The target is a bacterial toxin of the RelE/ParE family, from a type II toxin-antitoxin system, with the sequence: MTYQIRIPKVVQKQLQKLKEPTRQRILDSLRQMQEQPRFGNAIKMKNSEGYRLRVGDYRVLYDIDDAAQVVTIRRVAHRRDVYRAP

The starting binder is an antibody Fv, numbered sequentially along each chain: VH: QVQLVQSGAEVKKPGSSVKVSCKASGGTFESYNFSWVRQAPGQGLEYLGWILPVIDDKKYNEKFKGRVTITADKSTSTAYMELSSLRSEDTAVYYCAREVFDTETDEELMYWGQGTMVTVSS VL: DVVMTQSPLSLPVTLGQPASISCRSSQSVLDEYGNTELYWFQQRPGQSPRRLIYKVSNRLSGVPDRFSGSGSGTDFTLKISRVEAEDVGVYYCMQDAQIPYTFGQGTKLEIK

Predicted structure:
């Protein structure tokens, strides 16, 4: 089953600040989440809700709602910044 | 600078369909959302839906979900809205709009097309 | 759906006098990040809408400083400190905290 990807405005801003080729690689990973939200190198985060995907030096934090079949992208940031408040 | 140019006015019969185009220039087409909004004569604004072309993510106003199809073509930098099973109450000006986040000033800009009049009459 | 209710719907104003437009939402317009997703638009006669203010109170570049937005919770206000002839048009509040995004009914500002 295909999941819907929700990208909040804060995350849309984060994506716009990325440079190529990193932006395209992250967008390609988001497309993969539509088919399999728990693919490959995604890690369920310890002591918090949600999942983390690594793309080079960047991290994508996201939540999965299997009942609604929705993935919500919470944050896209460089690994040194990713756990700061948005 | 962002500019949105829409296709021309259309006159349609009830029961038919219309497809309105919105060509974007300036900025990065796939990274921004496109919204479709309509305005019946003498009335207010009503949201139809939007698309984020980069991942082909679409959200519709449930009022229209069965009749509205929103698409985008990256190669031509054009978004489309198709409304089927037209009725007289669908007579309106149809706008596309695009939200752009200025990365230097952090402003949340919005650009609108010029509007496309769709008249539904028998 | 979040219902946006504007008041007044018709606002005749003498040139140079202040104007105030109220907008009330039926539900919270706070997003999951703590942002209040409330926007103001102007539509001049015969033109497409344009955004004036984003996130309650942030005036866009090129919008005159006589326009200001304020509010919190579910109650919001657009003020024009001194109305000019170019301000004639219809003003809309809008929320995009929840799908579908919804507009107020519009407030028609006219010069008396």
């Amino acid at each position: 089953m295909t999941y819907q990807i929700r990208i909040p405005k804060v995350v849309q801003k984060q994506l716009q600040k990325l440079k190529e080729p990193t932006r395209q690689r992250i967008l390609d990973s988001l497309r993969q989440m539509q088919e399999q939200p728990r693919f490959g190198n995604a890690i369920k985060m310890k002591n918090s809700e949600g999942y983390r995907l690594r793309v080079g030096d960047y991290r994508v934090l996201y939540d999965i709602d299997d009942a609604a079949q929705v993935v919500t992208i919470r944050r896209v940031a460089h690994r040194r910044d990713v756990y700061r408040a948005p | 600078q962002v500019q949105l140019v829409q296709s021309g006015a259309e006159v349609k019969k009830p029961g038919s369909s219309v497809k309105v185009s919105c060509k974007a220039s300036g900025g990065t087409f796939e990274s921004y959302n496109f919204s479709w909004v309509r305005q019946a004569p003498g009335q207010g604004l009503e949201y139809l839906g939007w698309i984020l072309p980069v991942i082909d993510d679409k959200k519709y106003n449930e009022k229209f979900k069965g009749r509205v199809t929103i698409t985008a073509d990256k190669s031509t930098s054009t978004a489309y809205m198709e409304l089927s099973s037209l009725r007289s109450e669908d007579t309106a000006v149809y706008y596309c709009a695009r939200e752009v986040f200025d990365t230097e000033t952090d402003e949340e800009l919005m650009y609108w097309g010029q509007g496309t009049m769709v008249t539904v009459s028998s | 759906d979040v219902v946006m209710t504007q008041s007044p719907l018709s606002l005749p104003v003498t040139l140079g006098q202040p104007a105030s437009i109220s907008c009330r939402s039926s539900q919270s317009v706070l997003d999951e990040y703590g942002n209040t997703e409330l926007y103001w638009f102007q539509q001049r006669p015969g033109q497409s809408p344009r955004r004036l203010i984003y996130k309650v109170s942030n005036r866009l570049s090129g919008v005159p400083d006589r326009f200001s937005g304020s509010g919190s919770g579910t109650d919001f206000t657009l003020k024009i400190s001194r109305v000019e002839a170019e301000d004639v048009g219809v003003y809309y509040c809008m929320q995009d905290a929840q799908i579908p995004y919804t507009f107020g009914q519009g407030t028609k500002l006219e010069i008396k």

The site centres on a target helix bearing Lys9, Gln12, Lys13, Gln16 and Lys17. Nearby lie the target's nonpolar Ile5, Ile7, Leu27 and Leu30 and its basic Arg6, Arg31 and Arg74. In the starting design, CDR-H3 meets the lysines, CDR-H2 covers much of the nonpolar surface, and CDR-L1 reaches from Arg6 and Arg74 to Pro8 and Val10. Binder residues are labelled heavy or light throughout, and unlabelled residues belong to the target. All structures and binding changes are computed rather than measured, reflecting how a structure predictor rates each variant's interface.

## Trial 1: heavy Glu99 to Ala

Substituting Ala for heavy Glu99 in CDR-H3 is predicted to weaken binding. The glutamate lies against target Lys9 and forms a salt bridge with it. Alanine has neither the charge nor the reach to do so, which probably explains the loss, although the variant's placement on the target is uncertain.

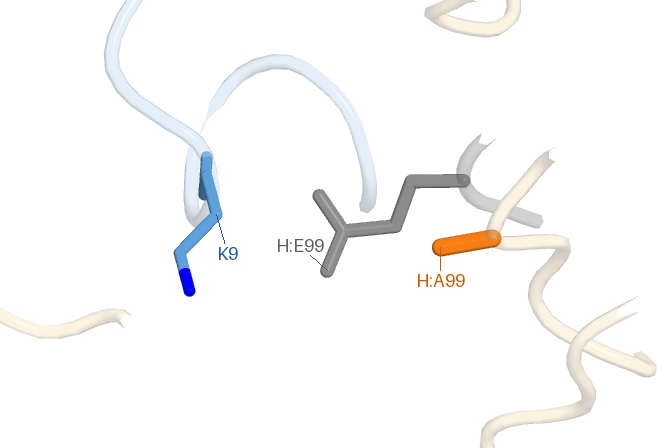
Heavy Glu99 to Ala beside target Lys9, with the old side chain in gray, the new one in orange and the target in blue. In every panel, a dashed line is a polar contact in that particular model; the text counts only contacts that most of the models share.

## Trial 2: heavy Asp57 to Glu

With heavy Asp57 changed to Glu in CDR-H2, the design is predicted to bind better. The aspartate only grazes target Gln4, Ile5 and Arg6, whereas glutamate rests against Arg6 and hydrogen-bonds to the backbone of Ile7. Heavy Leu52 also gains contact with Gln12. Since the charge is unchanged, the extra reach is the likely benefit. The substitution is carried forward.

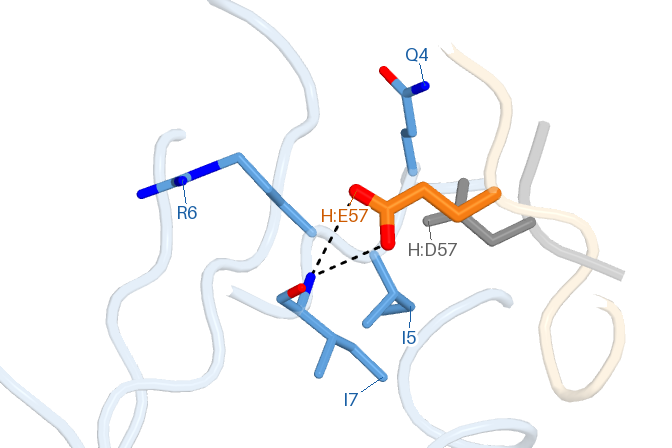
Heavy Asp57 to Glu, with target Gln4, Ile5, Arg6 and Ile7.

## Trial 3: light Tyr33 to Thr

Light Tyr33 to Thr, in CDR-L1, is predicted to weaken binding greatly. The tyrosine covers target Pro8 and Val10 and hydrogen-bonds to the backbone of Arg74. No reliable complex emerges for the variant. Threonine keeps a hydroxyl but is presumably too short to replace the ring and span these residues.

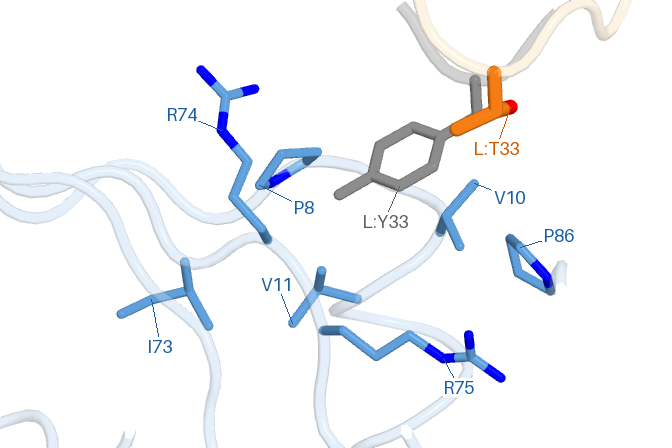
Light Tyr33 to Thr, laid onto the earlier design's pose, near target Pro8, Val10 and Arg74.

## Trial 4: light Glu32 to Lys

Changing light Glu32 to Lys in the same loop gives a variant predicted to bind far more weakly. The glutamate forms salt bridges with target Arg6 and Arg74. Lysine would put a positive charge beside these arginines, so repulsion is a plausible cause, though the variant cannot be positioned with confidence.

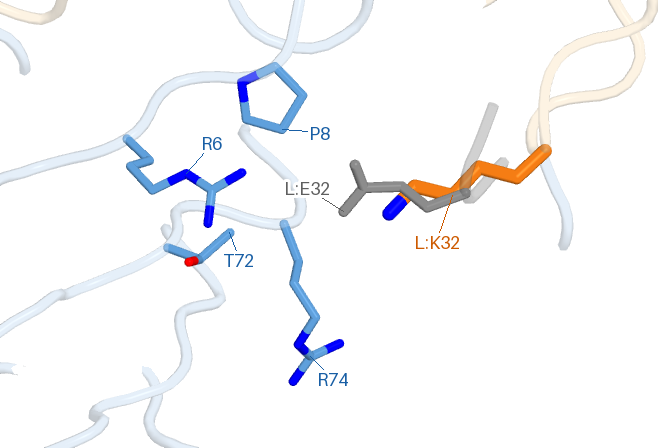
Light Glu32 to Lys, with target Arg6, Pro8, Thr72 and Arg74.

## Trial 5: heavy Leu52 to Val

Heavy Leu52 to Val, in CDR-H2, underperforms by a wide margin in silico. Leucine sits against target Ile7 and Gln12, and with valine the binding mode is unresolved. Both side chains are nonpolar, which suggests that leucine's length and shape matter here.

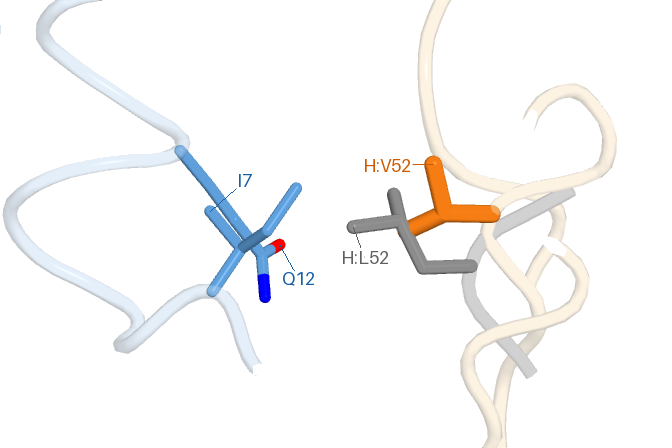
Heavy Leu52 to Val beside target Ile7 and Gln12.

## Trial 6: heavy Thr103 to Glu

When heavy Thr103 in CDR-H3 becomes Glu, the design is predicted to bind much worse. Threonine leans on target Lys17, and an acid might seem a natural partner for that lysine. The variant nevertheless has no dependable modelled arrangement, and the contacts do not explain why.

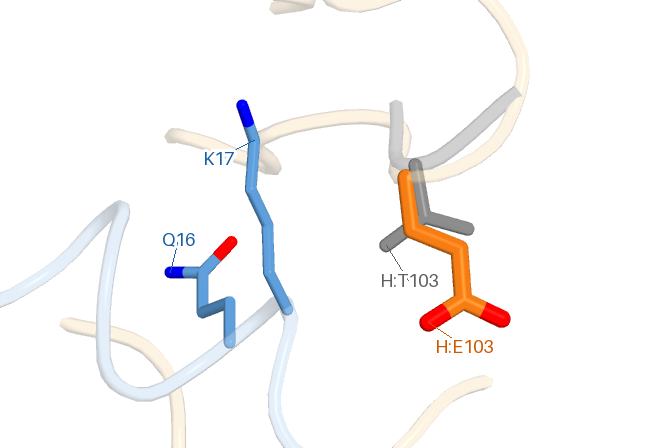
Heavy Thr103 to Glu near target Gln16 and Lys17.

## Trial 7: heavy Asp106 to Asn

Replacing heavy Asp106 with Asn, also in CDR-H3, is predicted to weaken binding sharply. The aspartate lies against target Lys13 and forms salt bridges with Lys13 and Lys17. Asparagine is similar in size but neutral. Without a trustworthy structure of the variant, it is unclear whether the missing charge or the new amide is responsible.

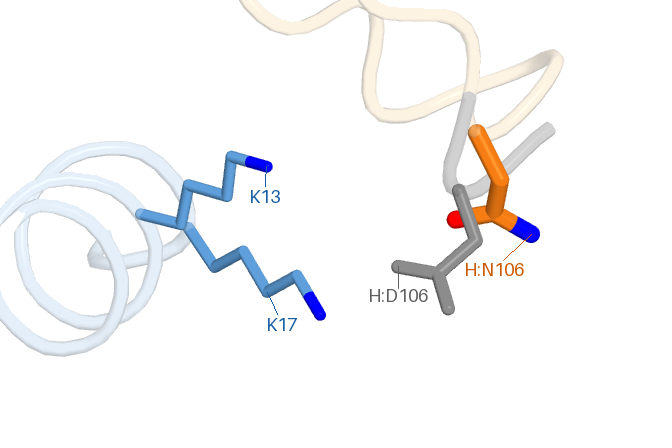
Heavy Asp106 to Asn, with target Lys13 and Lys17.

## Trial 8: heavy Ser31 to Val

Heavy Ser31 to Val, in CDR-H1, is predicted to strengthen binding. The backbone hydrogen bond to target Gln16 persists, and valine adds packing against Gln16 and Leu27. Elsewhere, heavy Ile55 gains packing against Gln34. A nonpolar side chain probably suits the surface around Leu27 better than a small hydroxyl group does. This variant becomes the best design so far.

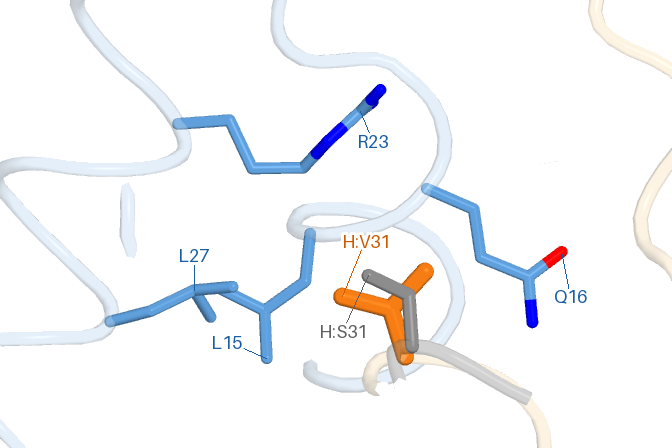
Heavy Ser31 to Val, with target Leu15, Gln16, Arg23 and Leu27.

## Trial 9: heavy Ile55 to Val

Changing heavy Ile55 to Val in CDR-H2 yields a design predicted to bind more tightly. Valine retains the contacts with target Ile5, Ile7 and Leu30 and the backbone hydrogen bond to Gln34, while giving up packing against Arg31 and Gln34. The smaller residue may fit this nonpolar patch more easily, though the contacts alone do not establish that. The substitution is kept.

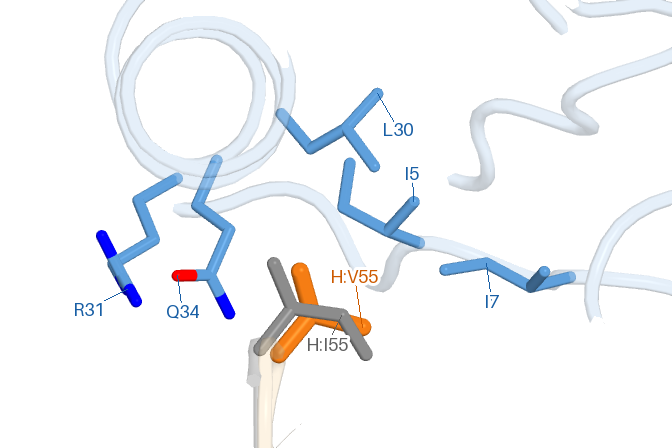
Heavy Ile55 to Val among target Ile5, Ile7, Leu30, Arg31 and Gln34.

## Trial 10: heavy Glu30 to Ile

Heavy Glu30 to Ile, in CDR-H1, leaves predicted binding about the same. A salt bridge with target Arg31 gives way to packing against Arg23 and a backbone hydrogen bond to Gln16. Among other shifts, heavy Asn33 gains a hydrogen bond to Gln12, heavy Thr28 loses its bond to Arg23, and heavy Val31 trades Leu27 for Gln12. Gains and losses appear to cancel, and the glutamate stays.

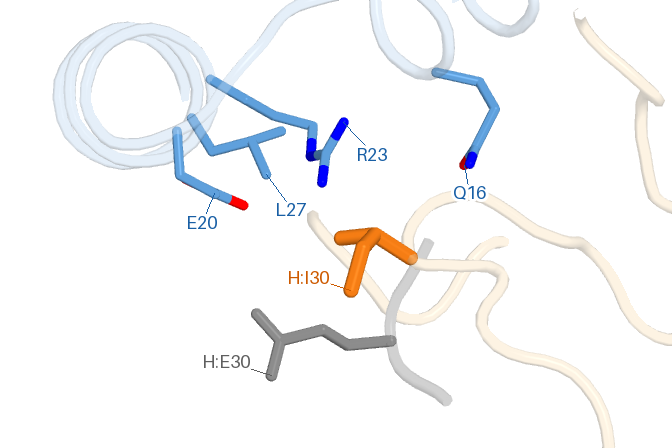
Heavy Glu30 to Ile, with the old binder laid onto the new pose, near target Gln16, Glu20, Arg23 and Leu27.

## Trial 11: heavy Glu30 to Tyr

With Tyr in place of heavy Glu30, the design is predicted to bind worse. Tyrosine hydrogen-bonds to target Gln24 and touches Leu27, and heavy Asn33 again bonds to Gln12. The Arg31 salt bridge disappears, as does the backbone hydrogen bond from heavy Val31 to Gln16. Because isoleucine gives up the same salt bridge without penalty, the cost may come from the bulky ring disturbing the loop.

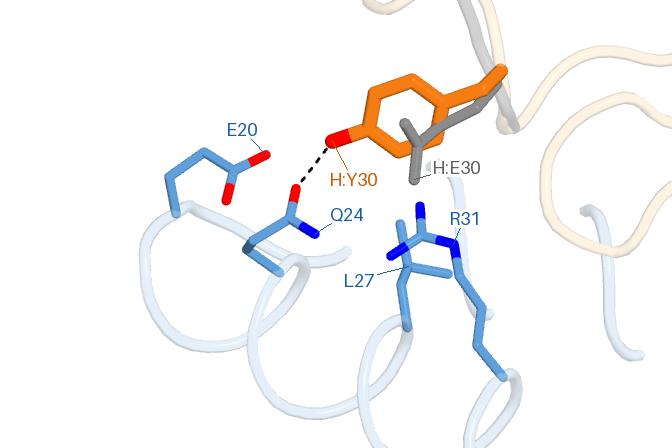
Heavy Glu30 to Tyr, with target Glu20, Gln24, Leu27 and Arg31.

## Trial 12: light Asp96 to Gln

Light Asp96 to Gln, in CDR-L3, makes little difference in silico. The aspartate forms a salt bridge with target Lys9, which glutamine scarcely reaches. Heavy Glu108 now pairs with that lysine, perhaps compensating, while heavy Val54 loses its backbone hydrogen bond to Arg31. The substitution is not retained.

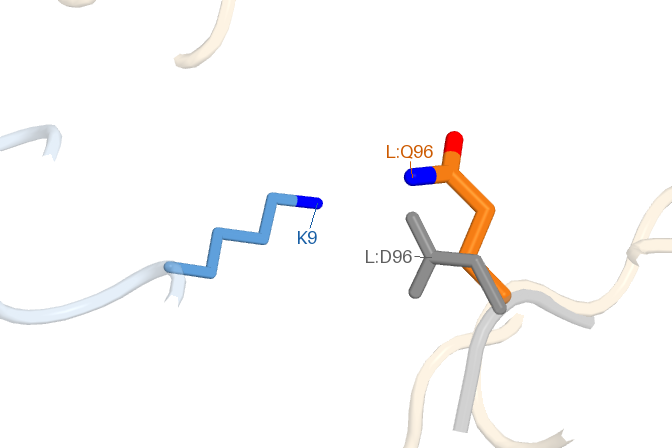
Light Asp96 to Gln beside target Lys9.

## Trial 13: heavy Val31 to Ile

Exchanging heavy Val31 for Ile leaves predicted binding essentially level. Isoleucine keeps the packing against target Gln16 and Leu27 and extends to Arg23, but the backbone hydrogen bond to Gln16 is lost. Either branched nonpolar residue seems to serve at this CDR-H1 position, and valine remains.

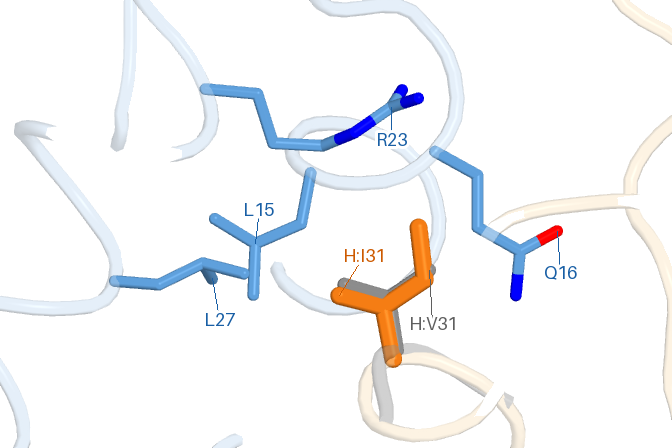
Heavy Val31 to Ile, with target Leu15, Gln16, Arg23 and Leu27.

## Trial 14: heavy Val55 to Asp

The variant taking heavy Val55 to Asp is predicted to bind far worse. Valine nestles among target Ile5, Ile7 and Leu30, where a carboxylate would have to shed water with little in return. That penalty is the likely cause, although the prediction settles on no convincing complex.

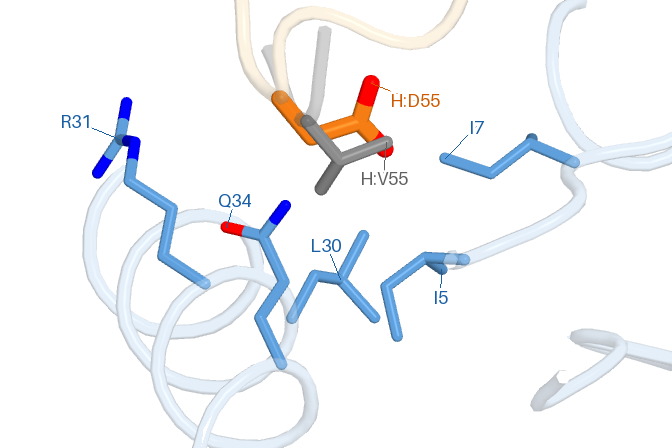
Heavy Val55 to Asp, laid onto the earlier design's pose, near target Ile5, Ile7 and Leu30.

## Trial 15: light Asp96 to Ile

Light Asp96 to Ile roughly matches the best design so far in silico. Isoleucine replaces the salt bridge to target Lys9 with packing against that residue, and heavy Glu108 again supplies a salt bridge. The charge at this CDR-L3 position thus appears dispensable, possibly because other acids surround the lysine. The design keeps its aspartate.

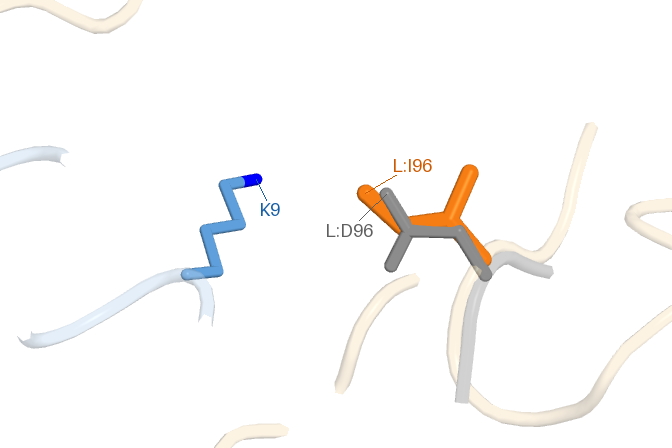
Light Asp96 to Ile beside target Lys9.

## Trial 16: heavy Asp106 to Ser

Substituting Ser for heavy Asp106 is predicted to leave binding much as it is. Serine makes no consistent contact with target Lys13 or Lys17. However, heavy Glu108 forms a salt bridge with Lys13, and heavy Phe101 shifts its packing from Gln16 to Lys17, which may compensate. Charge loss alone therefore cannot explain the asparagine result. The aspartate is retained.

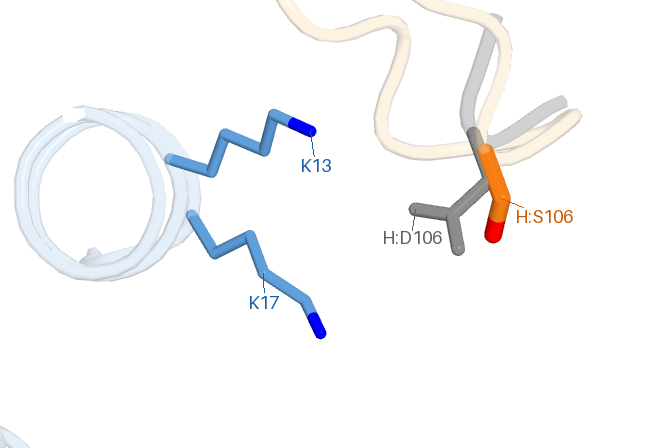
Heavy Asp106 to Ser, with target Lys13 and Lys17.

## Trial 17: heavy Glu57 to Thr

Heavy Glu57 to Thr, in CDR-H2, underperforms in silico. Threonine hydrogen-bonds to the backbone of target Ile5, and heavy Asn33 gains a bond to Gln12, but the contacts with Arg6 and the Ile7 backbone are gone. Like aspartate, threonine is probably too short to make them.

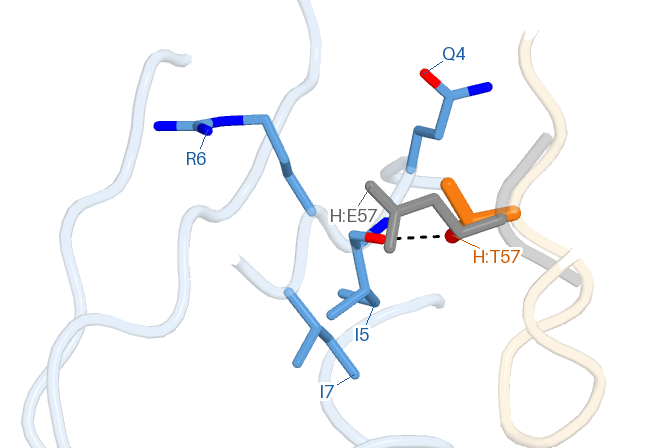
Heavy Glu57 to Thr, with target Gln4, Ile5, Arg6 and Ile7.

## Trial 18: heavy Thr103 to Asn

When heavy Thr103 becomes Asn, predicted binding hardly changes. Asparagine rests on target Lys17 as threonine does, while heavy Glu99 gains a backbone hydrogen bond to Gln16 and heavy Val54 loses its own to Arg31. This CDR-H3 position seems to accept a small neutral side chain more readily than glutamate. Threonine stays.

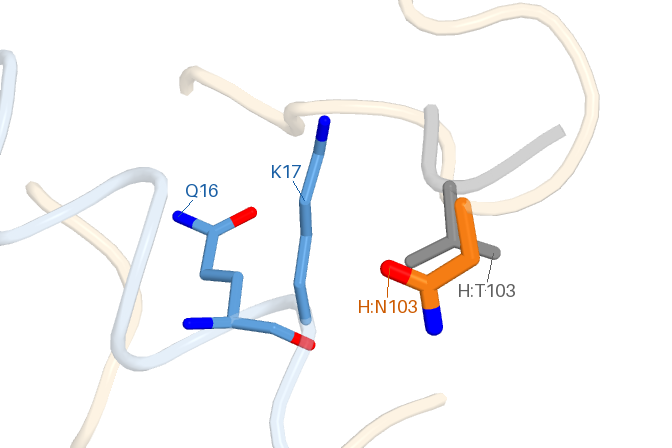
Heavy Thr103 to Asn near target Gln16 and Lys17.

## What the target wants from a binder

The best design overall comes from trial 9 and combines heavy Asp57 to Glu, heavy Ser31 to Val and heavy Ile55 to Val. It is predicted to bind far better than the starting design, with a confidently modelled interface. Its sequence is: VH: QVQLVQSGAEVKKPGSSVKVSCKASGGTFEVYNFSWVRQAPGQGLEYLGWILPVVDEKKYNEKFKGRVTITADKSTSTAYMELSSLRSEDTAVYYCAREVFDTETDEELMYWGQGTMVTVSS VL: DVVMTQSPLSLPVTLGQPASISCRSSQSVLDEYGNTELYWFQQRPGQSPRRLIYKVSNRLSGVPDRFSGSGSGTDFTLKISRVEAEDVGVYYCMQDAQIPYTFGQGTKLEIK

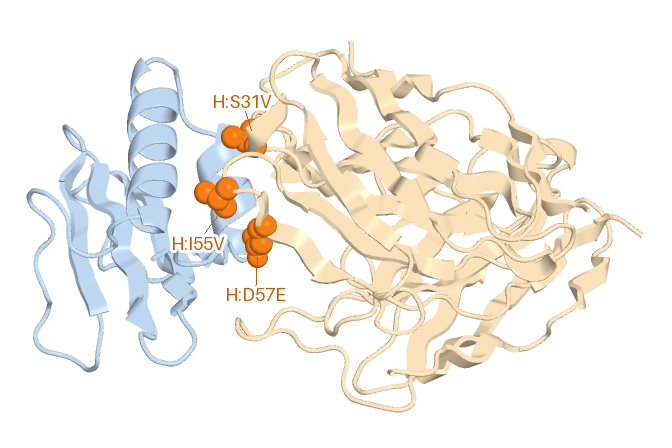
The final complex, with the target in pale blue, the binder in pale orange and the side chains that differ from the start as orange spheres.

The predictions favor closely sized nonpolar residues over the target's hydrophobic surface: Leu at heavy 52 against Ile7, Val at heavy 55 against Ile5, Ile7 and Leu30, and Val or Ile at heavy 31 against Leu27. They also favor the ring of light Tyr33 over Pro8 and Val10. The basic surface is best met by glutamates, at light 32 and heavy 57 near Arg6 and at heavy 99 against Lys9.

Some salt bridges appear replaceable, since light 96 tolerates Gln or Ile, heavy 30 tolerates Ile and heavy 106 tolerates Ser. The predictions disfavor a positive charge at light 32, Asp at heavy 55, Glu at heavy 103, Asn at heavy 106 and Tyr at heavy 30, along with the shorter side chains tried at light 33 and heavy 52, 57 and 99.